# Seventeen Residues Apart: Reading a Nanobody Interface on a Bacterial Acetyltransferase

## The surface under the binder

Let us begin on the target, a bacterial GCN5-related N-acetyltransferase, one of a family that transfers acetyl groups from acetyl-coenzyme A. The nanobody covers three neighboring areas. One is a mostly nonpolar helix face around target Phe126, Ala128, Ala129 and His130. Beside it runs the strand from Phe82 to Ile84, leading into a loop with Arg89 and Gly90. At the edge sits another loop, carrying the acidic Glu31.

The effects described here were calculated from modelled interfaces, and no experiment has tested them; the structures are computed too.

Target sequence: MIESETMKQQIRLAASEEELISCAKLMAESEPWITLGRGFEQTRKAVHDTSSDLFISLAGEEFTGFIMVQMQGAFRGYIKSFGIMPSWRGRGIGTSLLSFAESYIFKTSPNVFLCVSSFNTSAQGFYAAHGYETIGELKDYIIDGYSEILMRKSVGPLSGYRGDTVAGN

Starting binder sequence: EVQLVESGGGLVQTGGSLRLSCTASGSSFKFVFIGWYRQVPGTQYELVAGIISDGGTIYEDSVKGRFTISRDNAKNTLYLQMNSLKPEDTGMYYCAGAKDIGSGASWGQGTQVTVSS

Predicted complex (target, then binder):
């Protein structure tokens, strides 16, 4: 069906080992994981972390990218990992996945947190242009000589937050 | 694989103006984020202005109201109009961008801007 360019883009939880492995391979072949020295063995373990929600993006049946969200812990609403398949970059999928994750988080929490490696200046610019502010720097956190930049997007204070009450979001 | 080439730098007096250009070659101008960075030697890069694929812009506080970023996708060119220049705007200006999250950044070679007092 050559109307494949109009095939619905779908975002959903990863549902199979095959889909988890696709995410792990994408990480291992992408920045920042390459510069951080995170190979497939480490990324495979990361995608099996049951404390996180792993959403994948599909064009038809083709895997196009992923975003991993952690709703538990000190930074509730944390975007843990995020990547787009090379052949699908530059088509707005990254913006779509980020919007989806923000909507998912904002249903129950007013803050979205993430870290960006200091060497990944284009990602820092991407998040800044999407309303994220730098709130901290974790010097030499993952590898020596590089920081992780902690960024946040907020829609209000935590106290009394009720989230998005519209059903079906 | 994509090459970015900056031009338009130079020497200018305080209060003057410059227009920087950054032309992409090798592939289409499909960046999720592309922007201008500046560096004073021995310092880290500072984002001056950036633009996302749907037209949203961001500016460093010290340049707001003086600098304007724009892009012309038909010409594969990013622009930075710099008005009311100050000596603290002096530095090497780089065009840099990425096609999406998870790609490496493409950087130009830079163009020098020098603002005399």
């Amino acid at each position: 069906m050559i109307e494949s360019e109009t095939m619905k883009q779908q975002i959903r939880l990863a549902a199979s080992e095959e889909e988890l492995i696709s995410c792990a391979k994408l990480m291992a072949e992408s920045e920042p994981w390459i510069t951080l020295g995170r190979g497939f063995e480490q990324t495979r373990k990361a995608v099996h972390d049951t404390s996180s929600d792993l959403f994948i993006s599909l064009a038809g049946e083709e895997f196009t990218g992923f975003i991993m969200v952690q709703m538990q812990g000190a930074f509730r609403g944390y975007i843990k990992s995020f990547g787009i398949m090379p052949s699908w970059r530059g088509r707005g999928i990254g913006t779509s996945l980020l919007s989806f994750a923000e909507s998912y988080i904002f249903k129950t929490s007013p803050n979205v947190f993430l870290c960006v490696s200091s060497f990944n200046t284009s990602a820092q610019g991407f998040y800044a242009a999407h309303g994220y502010e730098t709130i901290g720097e974790l010097k030499d956190y993952i590898i020596d000589g590089y920081s992780e930049i902690l960024m946040r997007k907020s829609v209000g204070p935590l106290s009394g937050y009720r989230g998005d009450t519209v059903a079906g979001n | 694989e994509v090459q970015l080439v900056e031009s338009g730098g130079g020497l200018v007096q305080t209060g003057g103006s410059l227009r920087l250009s950054c032309t992409a070659s090798g592939s289409s101008f499909k960046f999720v984020f592309i922007g201008w960075y500046r560096q004073v030697p021995g310092t880290q890069y500072e984002l001056v202005a950036g633009i996302i694929s749907d037209g949203g812009t961001i500016y460093e506080d010290s340049v707001k109201g003086r600098f304007t970023i724009s892009r012309d996708n038909a010409k594969n060119t990013l622009y930075l109009q710099m008005n009311s220049l100050k000596p603290e705007d002096t530095g090497m200006y780089y065009c840099a961008g990425a096609k999406d999250i998870g790609s490496g950044a493409s950087w130009g070679q830079g163009t020098q801007v020098t603002v005399s007092s």

In the starting model, binder Val32 and Phe33 (CDR1) and Ile52 and Ile58 (CDR2) lay against the helix. CDR3, from Lys99 to Ser103, reached the strand and both loops. This was our first reference.

## Aspartate 100 to leucine

The first design changed one CDR3 residue, aspartate 100 to leucine. The mutation was strongly disfavored by the calculation, so the reference stayed. Asp100 had packed against target Ile84 and Arg89, and its side chain had hydrogen-bonded to the backbone of Gly90. With leucine, the model gave no trustworthy placement. A likely reason is that leucine offers neither a hydrogen bond nor a negative charge beside Arg89.

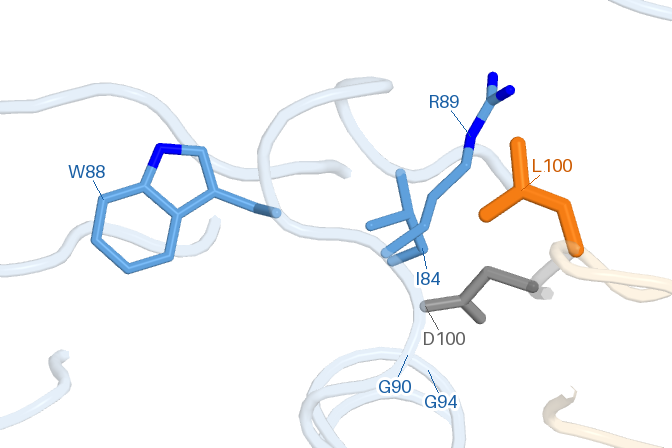
Aspartate 100 to leucine, with the old side chain in gray, the new one in orange and target residues including Ile84, Arg89 and Gly90 in blue, laid onto the earlier design's pose. Here and below, any dashes link polar atoms that lie close in one sampled model; some don't hold up in repeat predictions, and the text doesn't count them.

## Glycine 102 to valine

Next came glycine 102 to valine, also in CDR3. The predicted effect was strongly negative, and the reference was kept. Gly102 had worked through its backbone, hydrogen-bonding to the backbone of target Glu31 and to Arg89. The valine version could not be placed reliably. Glycine has no side chain, so the added bulk may simply not have fitted so close to the target.

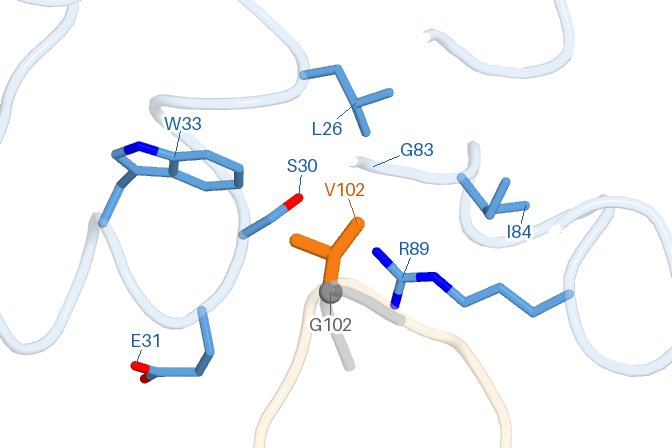
Glycine 102 to valine, laid onto the earlier design's pose, near target Glu31, Trp33, Ile84 and Arg89.

## Valine 32 to isoleucine with aspartate 100 to glutamine

This design paired valine 32 to isoleucine, in CDR1, with aspartate 100 to glutamine, in CDR3. Together they were computed to be highly unfavorable, and the reference did not change. Val32 had packed on target Phe126, while Asp100 had made the contacts already described. Neither new residue had a dependable position. Glutamine can hydrogen-bond but is uncharged, so lost charge near Arg89 may have mattered; the pair cannot tell us which mutation did the harm.

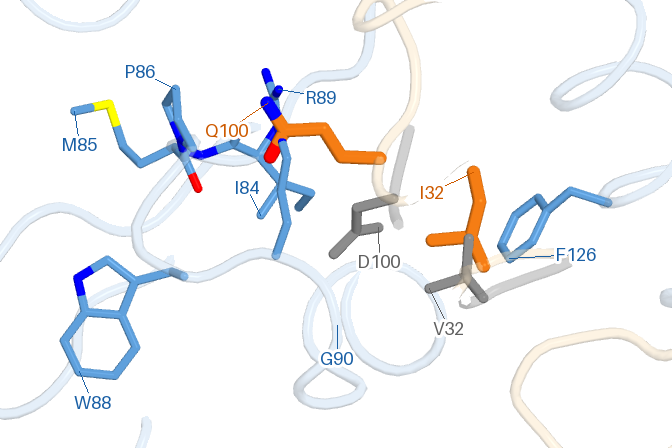
Aspartate 100 to glutamine and valine 32 to isoleucine, laid onto the earlier design's pose, near target Arg89, Gly90 and Phe126.

## Lysine 99 to glutamine with glycine 102 to arginine

Here two CDR3 residues changed: lysine 99 to glutamine and glycine 102 to arginine. The combination was predicted to be very harmful and was dropped. Lys99 had met target Gly90 backbone to backbone, and Gly102 had held Glu31 and Arg89 through its own backbone. Neither contact could be read with confidence afterwards. Arginine's opposite charge to Glu31 brought no visible rescue, perhaps because so long a side chain crowded the site.

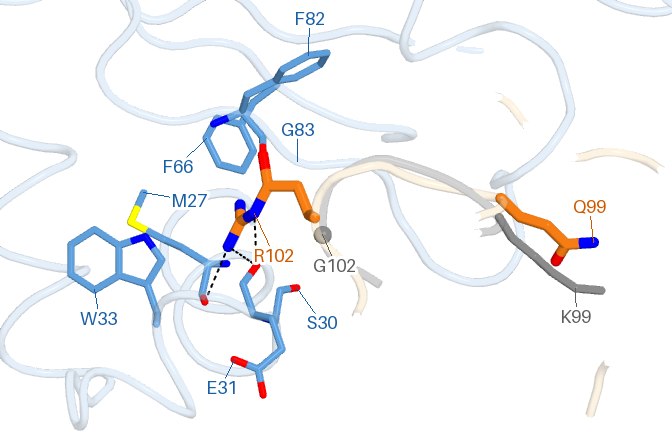
Glycine 102 to arginine and lysine 99 to glutamine, near target Glu31, Trp33 and Phe82.

## Serine 103 to glycine

The next mutation was serine 103 to glycine, one position further along CDR3. It was computed to be favorable, a plain gain, and this design became the reference. Ser103 had packed on target Arg89; Gly103 made only a glancing contact there. The contacts therefore do not explain the gain. One possibility is that a smaller residue let the loop settle better.

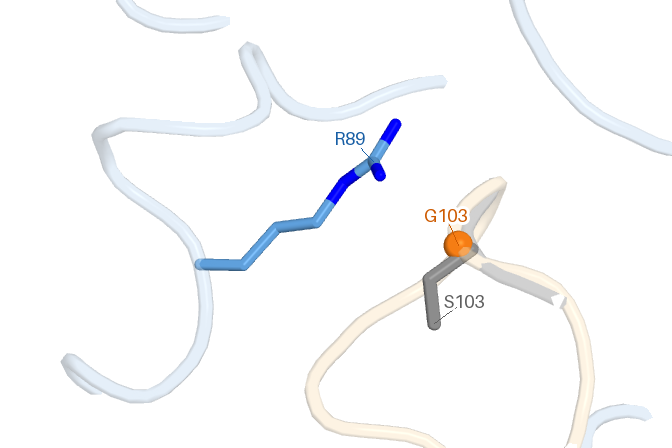
Serine 103 to glycine, beside target Arg89.

## Phenylalanine 33 to tyrosine

Back in CDR1, phenylalanine 33 became tyrosine. The mutation was predicted to be harmful, though less severely than the CDR3 losses, and the reference held. Phe33 had packed on target Ser122, Gly125 and Phe126. Tyr33 kept all three and added Ala129, yet elsewhere Lys30 lost its packing on Gly90 and Gly102 lost its backbone bond with Glu31. The added hydroxyl may have suited this largely nonpolar patch poorly.

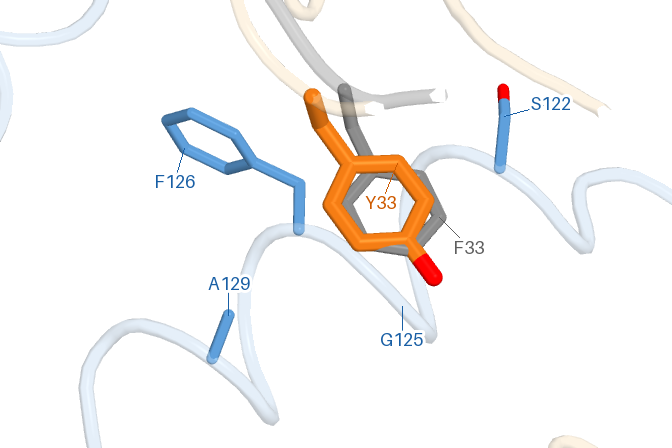
Phenylalanine 33 to tyrosine, against target Ser122, Gly125, Phe126 and Ala129.

## Serine 53 to aspartate with glycine 56 to threonine

Two CDR2 mutations arrived together: serine 53 to aspartate and glycine 56 to threonine. The predicted effect was strongly positive, and both were carried forward in a new reference. Ser53 had only grazed target Thr95, whereas Asp53 hydrogen-bonded to it. Gly56 had no steady partner, and Thr56 made just a light contact with Ala129. The new hydrogen bond is the clearer candidate for the gain, but the two mutations were never separated.

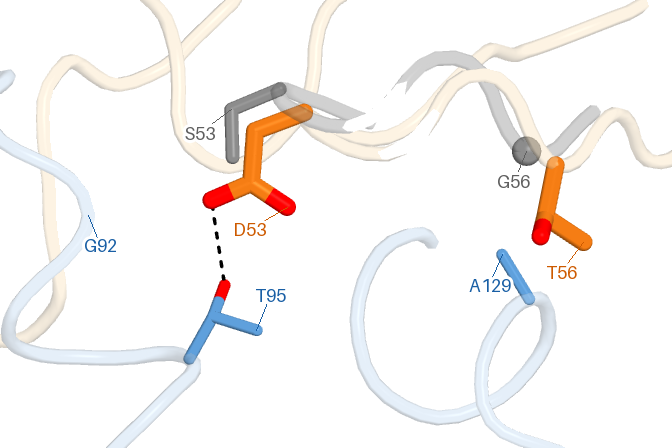
Serine 53 to aspartate and glycine 56 to threonine, near target Gly92, Thr95 and Ala129.

## Glycine 102 to aspartate with glycine 103 to glutamate

This design put acids at two neighboring CDR3 glycines: glycine 102 to aspartate and glycine 103 to glutamate. It was strongly disfavored by the calculation, leaving the reference in place. Gly102 had kept its backbone bonds to target Glu31 and Arg89, and Gly103 had lightly touched the same two residues. Both replacements lacked a reliable placement. Added bulk and negative charge near Glu31 could each have contributed.

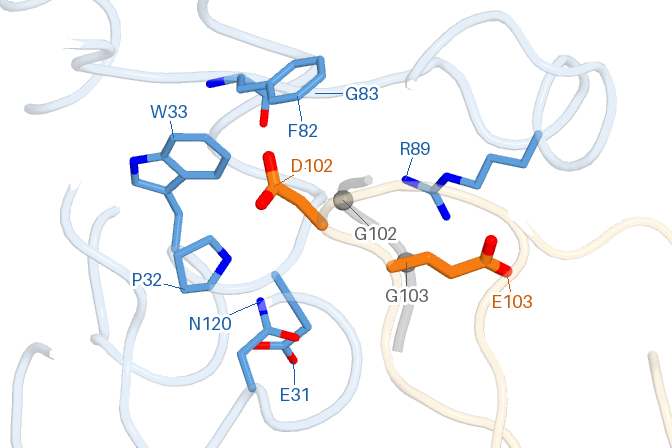
Glycine 102 to aspartate and glycine 103 to glutamate, laid onto the earlier design's pose, near target Glu31, Phe82 and Arg89.

## Isoleucine 52 to valine with glycine 104 to glutamate

Now isoleucine 52, in CDR2, became valine, and glycine 104, in CDR3, became glutamate. The pair was computed to be highly unfavorable, so neither was kept. Val52 still packed on target Phe126 and His130 but lost Ala129. Glu104 sat near Glu31, a like charge that probably repelled it. The whole pose shifted: Lys99 lost its backbone bond with Gly90, Asp100 lost Ile84, and Lys30 came close to like-charged Arg91. The separate contributions remain unknown.

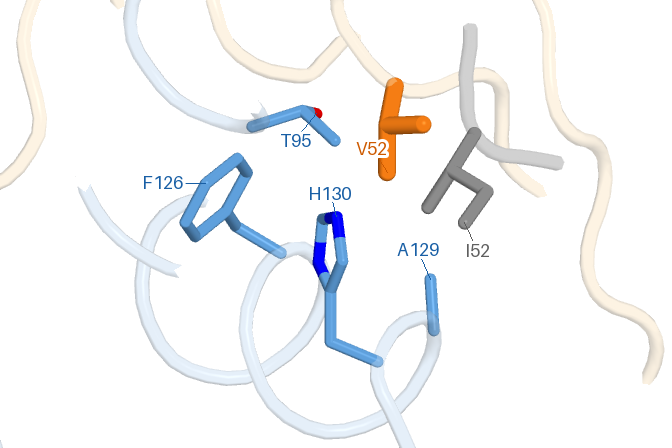
Isoleucine 52 to valine, near target Thr95, Phe126, Ala129 and His130.

## Isoleucine 101 to serine with glycine 103 to aspartate

Two more CDR3 mutations followed, isoleucine 101 to serine and glycine 103 to aspartate. Their predicted effect was strongly negative, and the reference survived. Ile101 had packed on target Phe82 and Phe126 and shared a backbone-to-backbone bond with Ile84; Gly103 had only light contacts. The new side chains could not be located confidently. Small, polar serine probably fills a nonpolar site poorly, though the aspartate may share the blame.

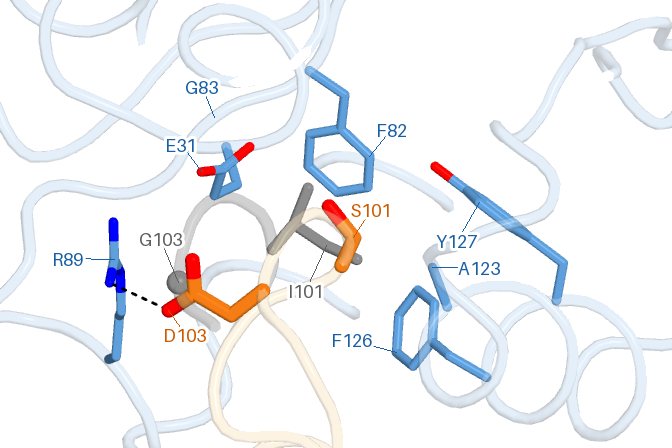
Isoleucine 101 to serine and glycine 103 to aspartate, near target Glu31, Phe82, Arg89 and Phe126.

## Isoleucine 101 to leucine with glycine 102 to isoleucine

This time isoleucine 101 became leucine while glycine 102 became isoleucine. The calculation predicted a very harmful result, and the reference was unchanged. Leucine stays nonpolar and matches isoleucine in size, but the loop again had no trustworthy pose, so the fate of the contacts with target Phe82, Phe126 and Ile84 is unclear. The bulky residue replacing Gly102 is a plausible cause, not a proven one.

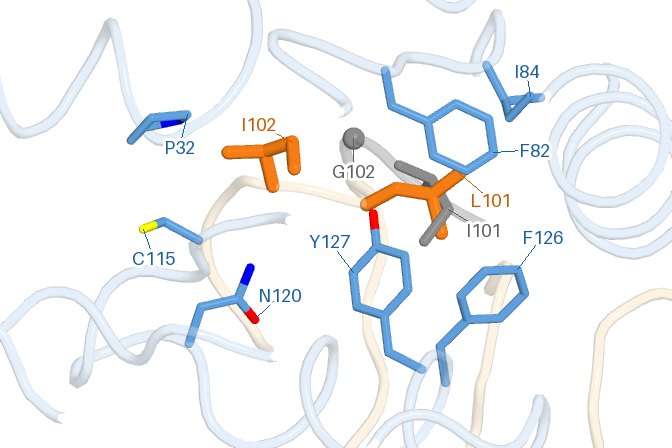
Isoleucine 101 to leucine and glycine 102 to isoleucine, near target Phe82, Ile84, Phe126 and Tyr127.

## Lysine 30 to arginine

In CDR1, lysine 30 was changed to arginine. The mutation was predicted to be harmless, with essentially no change, and the reference was retained. Lys30 had packed on target Gly90. Arg30 kept that packing, added contact with Arg91, and hydrogen-bonded to the backbone of Gly90. The extra bond brought no computed advantage; the closeness of two positive arginines may have offset it.

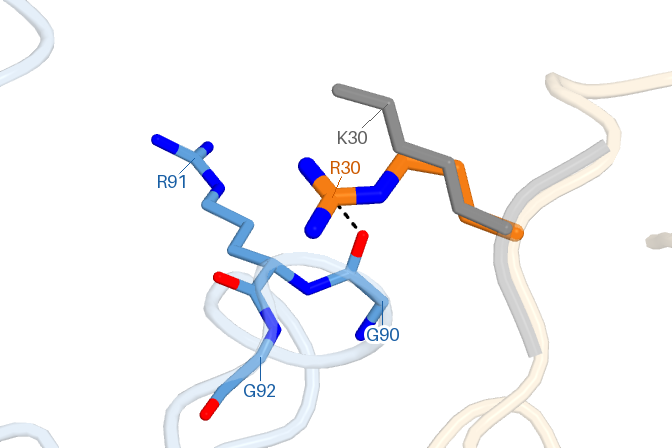
Lysine 30 to arginine, near target Gly90, Arg91 and Gly92.

## Glycine 102 to serine

Glycine 102 to serine offered a small side chain, tested alone. Even so, it was strongly disfavored by the calculation and went no further. Ser102 made only faint contact with target Glu31, Trp33 and Phe82, and Gly102's backbone bonds to Glu31 and Arg89 were gone. Neighboring Ile101 gained packing on Tyr127 but lost its backbone bond with Ile84. This suggests that there is little room here for any side chain.

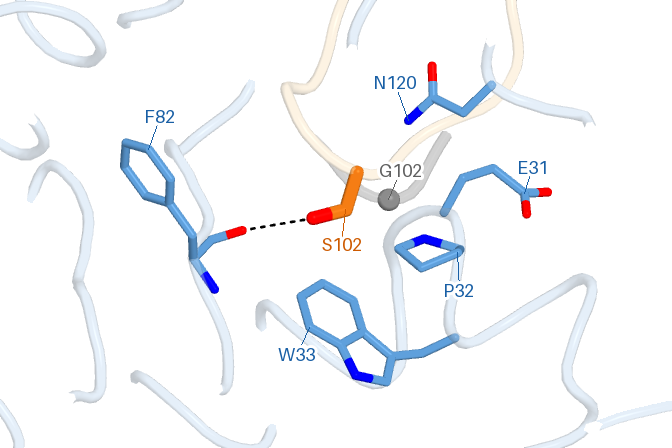
Glycine 102 to serine, with the old binder laid onto the new pose, near target Glu31, Trp33, Phe82 and Asn120.

## Phenylalanine 33 to valine with glycine 104 to phenylalanine

Phenylalanine 33 to valine, in CDR1, came with glycine 104 to phenylalanine, in CDR3. Jointly they were computed to be highly unfavorable, and the reference stood. Phe33 had covered target Ser122, Gly125 and Phe126; Gly104 had merely brushed Glu31. Neither replacement was placed with certainty. Valine is smaller and not aromatic, so it probably covers the helix less well, but the large new residue at 104 clouds that reading.

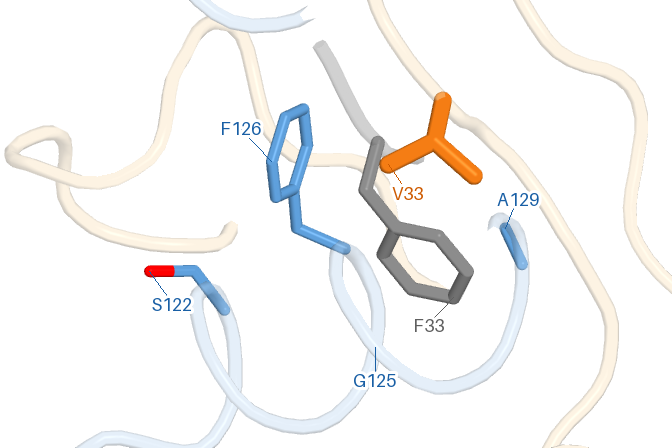
Phenylalanine 33 to valine, near target Ser122, Gly125, Phe126 and Ala129.

## Isoleucine 52 to threonine with alanine 105 to serine

Isoleucine 52, in CDR2, became threonine, and alanine 105, in CDR3, became serine. The pair was predicted to be helpful, a plain improvement, and both mutations entered the new reference. Thr52 kept target His130 but gave up packing on Phe126 and Ala129. Ser105, where alanine had only skimmed Ser122, hydrogen-bonded to that residue's side chain and backbone. Phe33 also gained Ala129, and Trp107 gained Thr121. The new polar bonds may have outweighed the lost packing, but the credit cannot be divided.

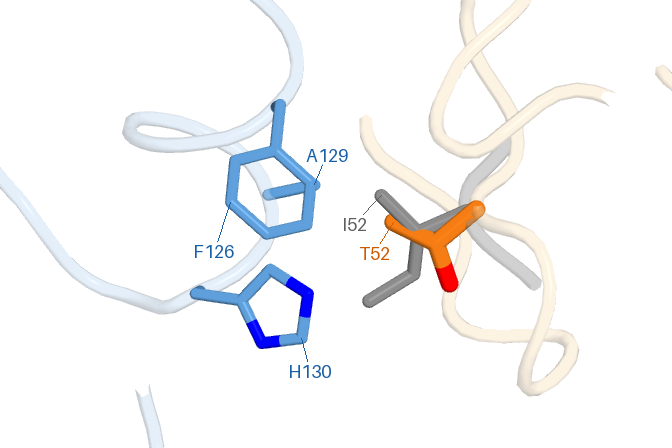
Isoleucine 52 to threonine, near target Phe126, Ala129 and His130.

## Alanine 98 to glutamate with glycine 102 to aspartate

Another CDR3 pair joined alanine 98 to glutamate with glycine 102 to aspartate. The predicted effect was strongly negative; the reference remained. Ala98 had lightly touched target Ser122, and Gly102 had its usual backbone bonds. Neither survived in any pose that could be trusted. The side chain at 102 is again a reasonable suspect, while glutamate 98 was never judged alone.

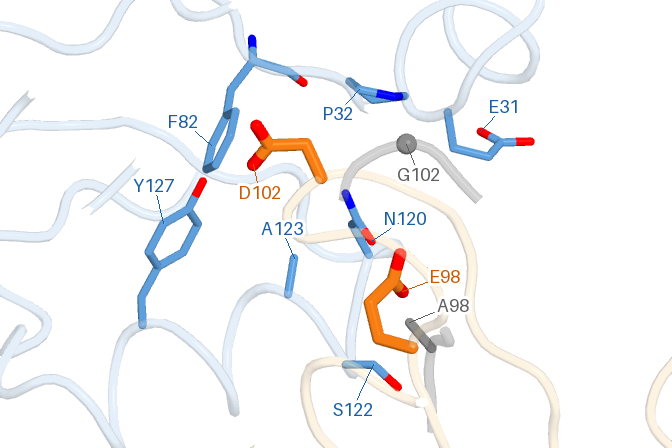
Glycine 102 to aspartate and alanine 98 to glutamate, laid onto the earlier design's pose, near target Glu31, Phe82, Ser122 and Tyr127.

## Glycine 102 to glutamate with serine 105 to glycine

The last design combined glycine 102 to glutamate with serine 105 to glycine. It was computed to be highly unfavorable and was set aside. Glu102 did find partners: it packed on target Pro32 and Phe82, its side chain bonded to the Phe82 backbone, and its own backbone bonded to Asn120. But Gly105 barely met Ser122, losing both hydrogen bonds, and the pose shifted. Val32 lost Phe126, and Lys99 lost Gly90. New contacts at 102 apparently did not repay that disruption.

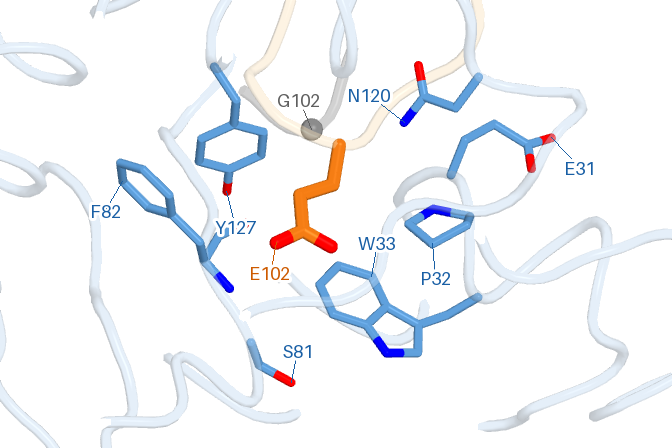
Glycine 102 to glutamate, near target Glu31, Pro32, Phe82 and Asn120.

## The best design overall

The best design was the reference that carried serine 103 to glycine, serine 53 to aspartate, glycine 56 to threonine, isoleucine 52 to threonine and alanine 105 to serine. Its computed advantage over the starting binder was large.

Final binder sequence: EVQLVESGGGLVQTGGSLRLSCTASGSSFKFVFIGWYRQVPGTQYELVAGITDDGTTIYEDSVKGRFTISRDNAKNTLYLQMNSLKPEDTGMYYCAGAKDIGGGSSWGQGTQVTVSS

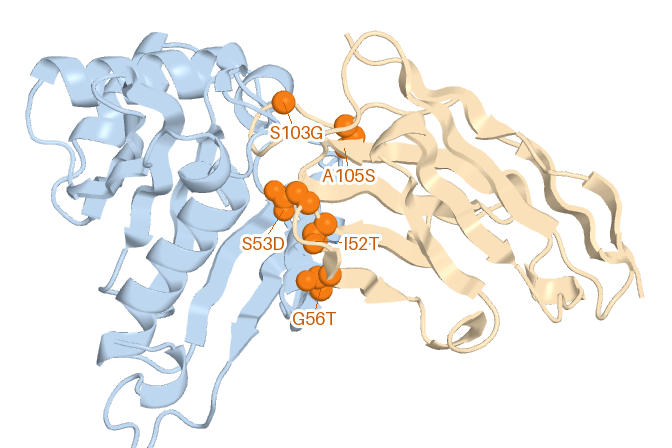
The whole final complex, with the target in pale blue, the binder in pale orange and the side chains that differ from the start as orange spheres.

## What this target wants from a binder

The predictions favored a nonpolar core against the target's helix. Phe33 was best left aromatic and without a hydroxyl; valine there was seen only in a failing pair. Val32 and Ile58 also covered this face, though Val32 was varied only in a pair and Ile58 never. Ile101 bridged helix and strand, and its replacements, serine and leucine, both failed in company.

Around that core, the predictions favored well-placed polar groups. Position 100 called for aspartate beside Arg89 and Gly90: leucine failed alone, glutamine in a pair. Aspartate 53 facing Thr95 and serine 105 facing Ser122 looked valuable, but each arrived with a partner mutation, so their individual worth is uncertain. Threonine at 52 was acceptable alongside serine 105. At position 30, lysine and arginine were equivalent.

The firmest lesson concerned Gly102, whose backbone met Glu31 and Arg89. Valine and serine each failed there alone, and every pair that filled the position failed too. Glycine was also preferred to serine at 103. Large or acidic residues at 103 and 104 appeared only in failing pairs, so they are best avoided near Glu31, with the caution that none was tested by itself.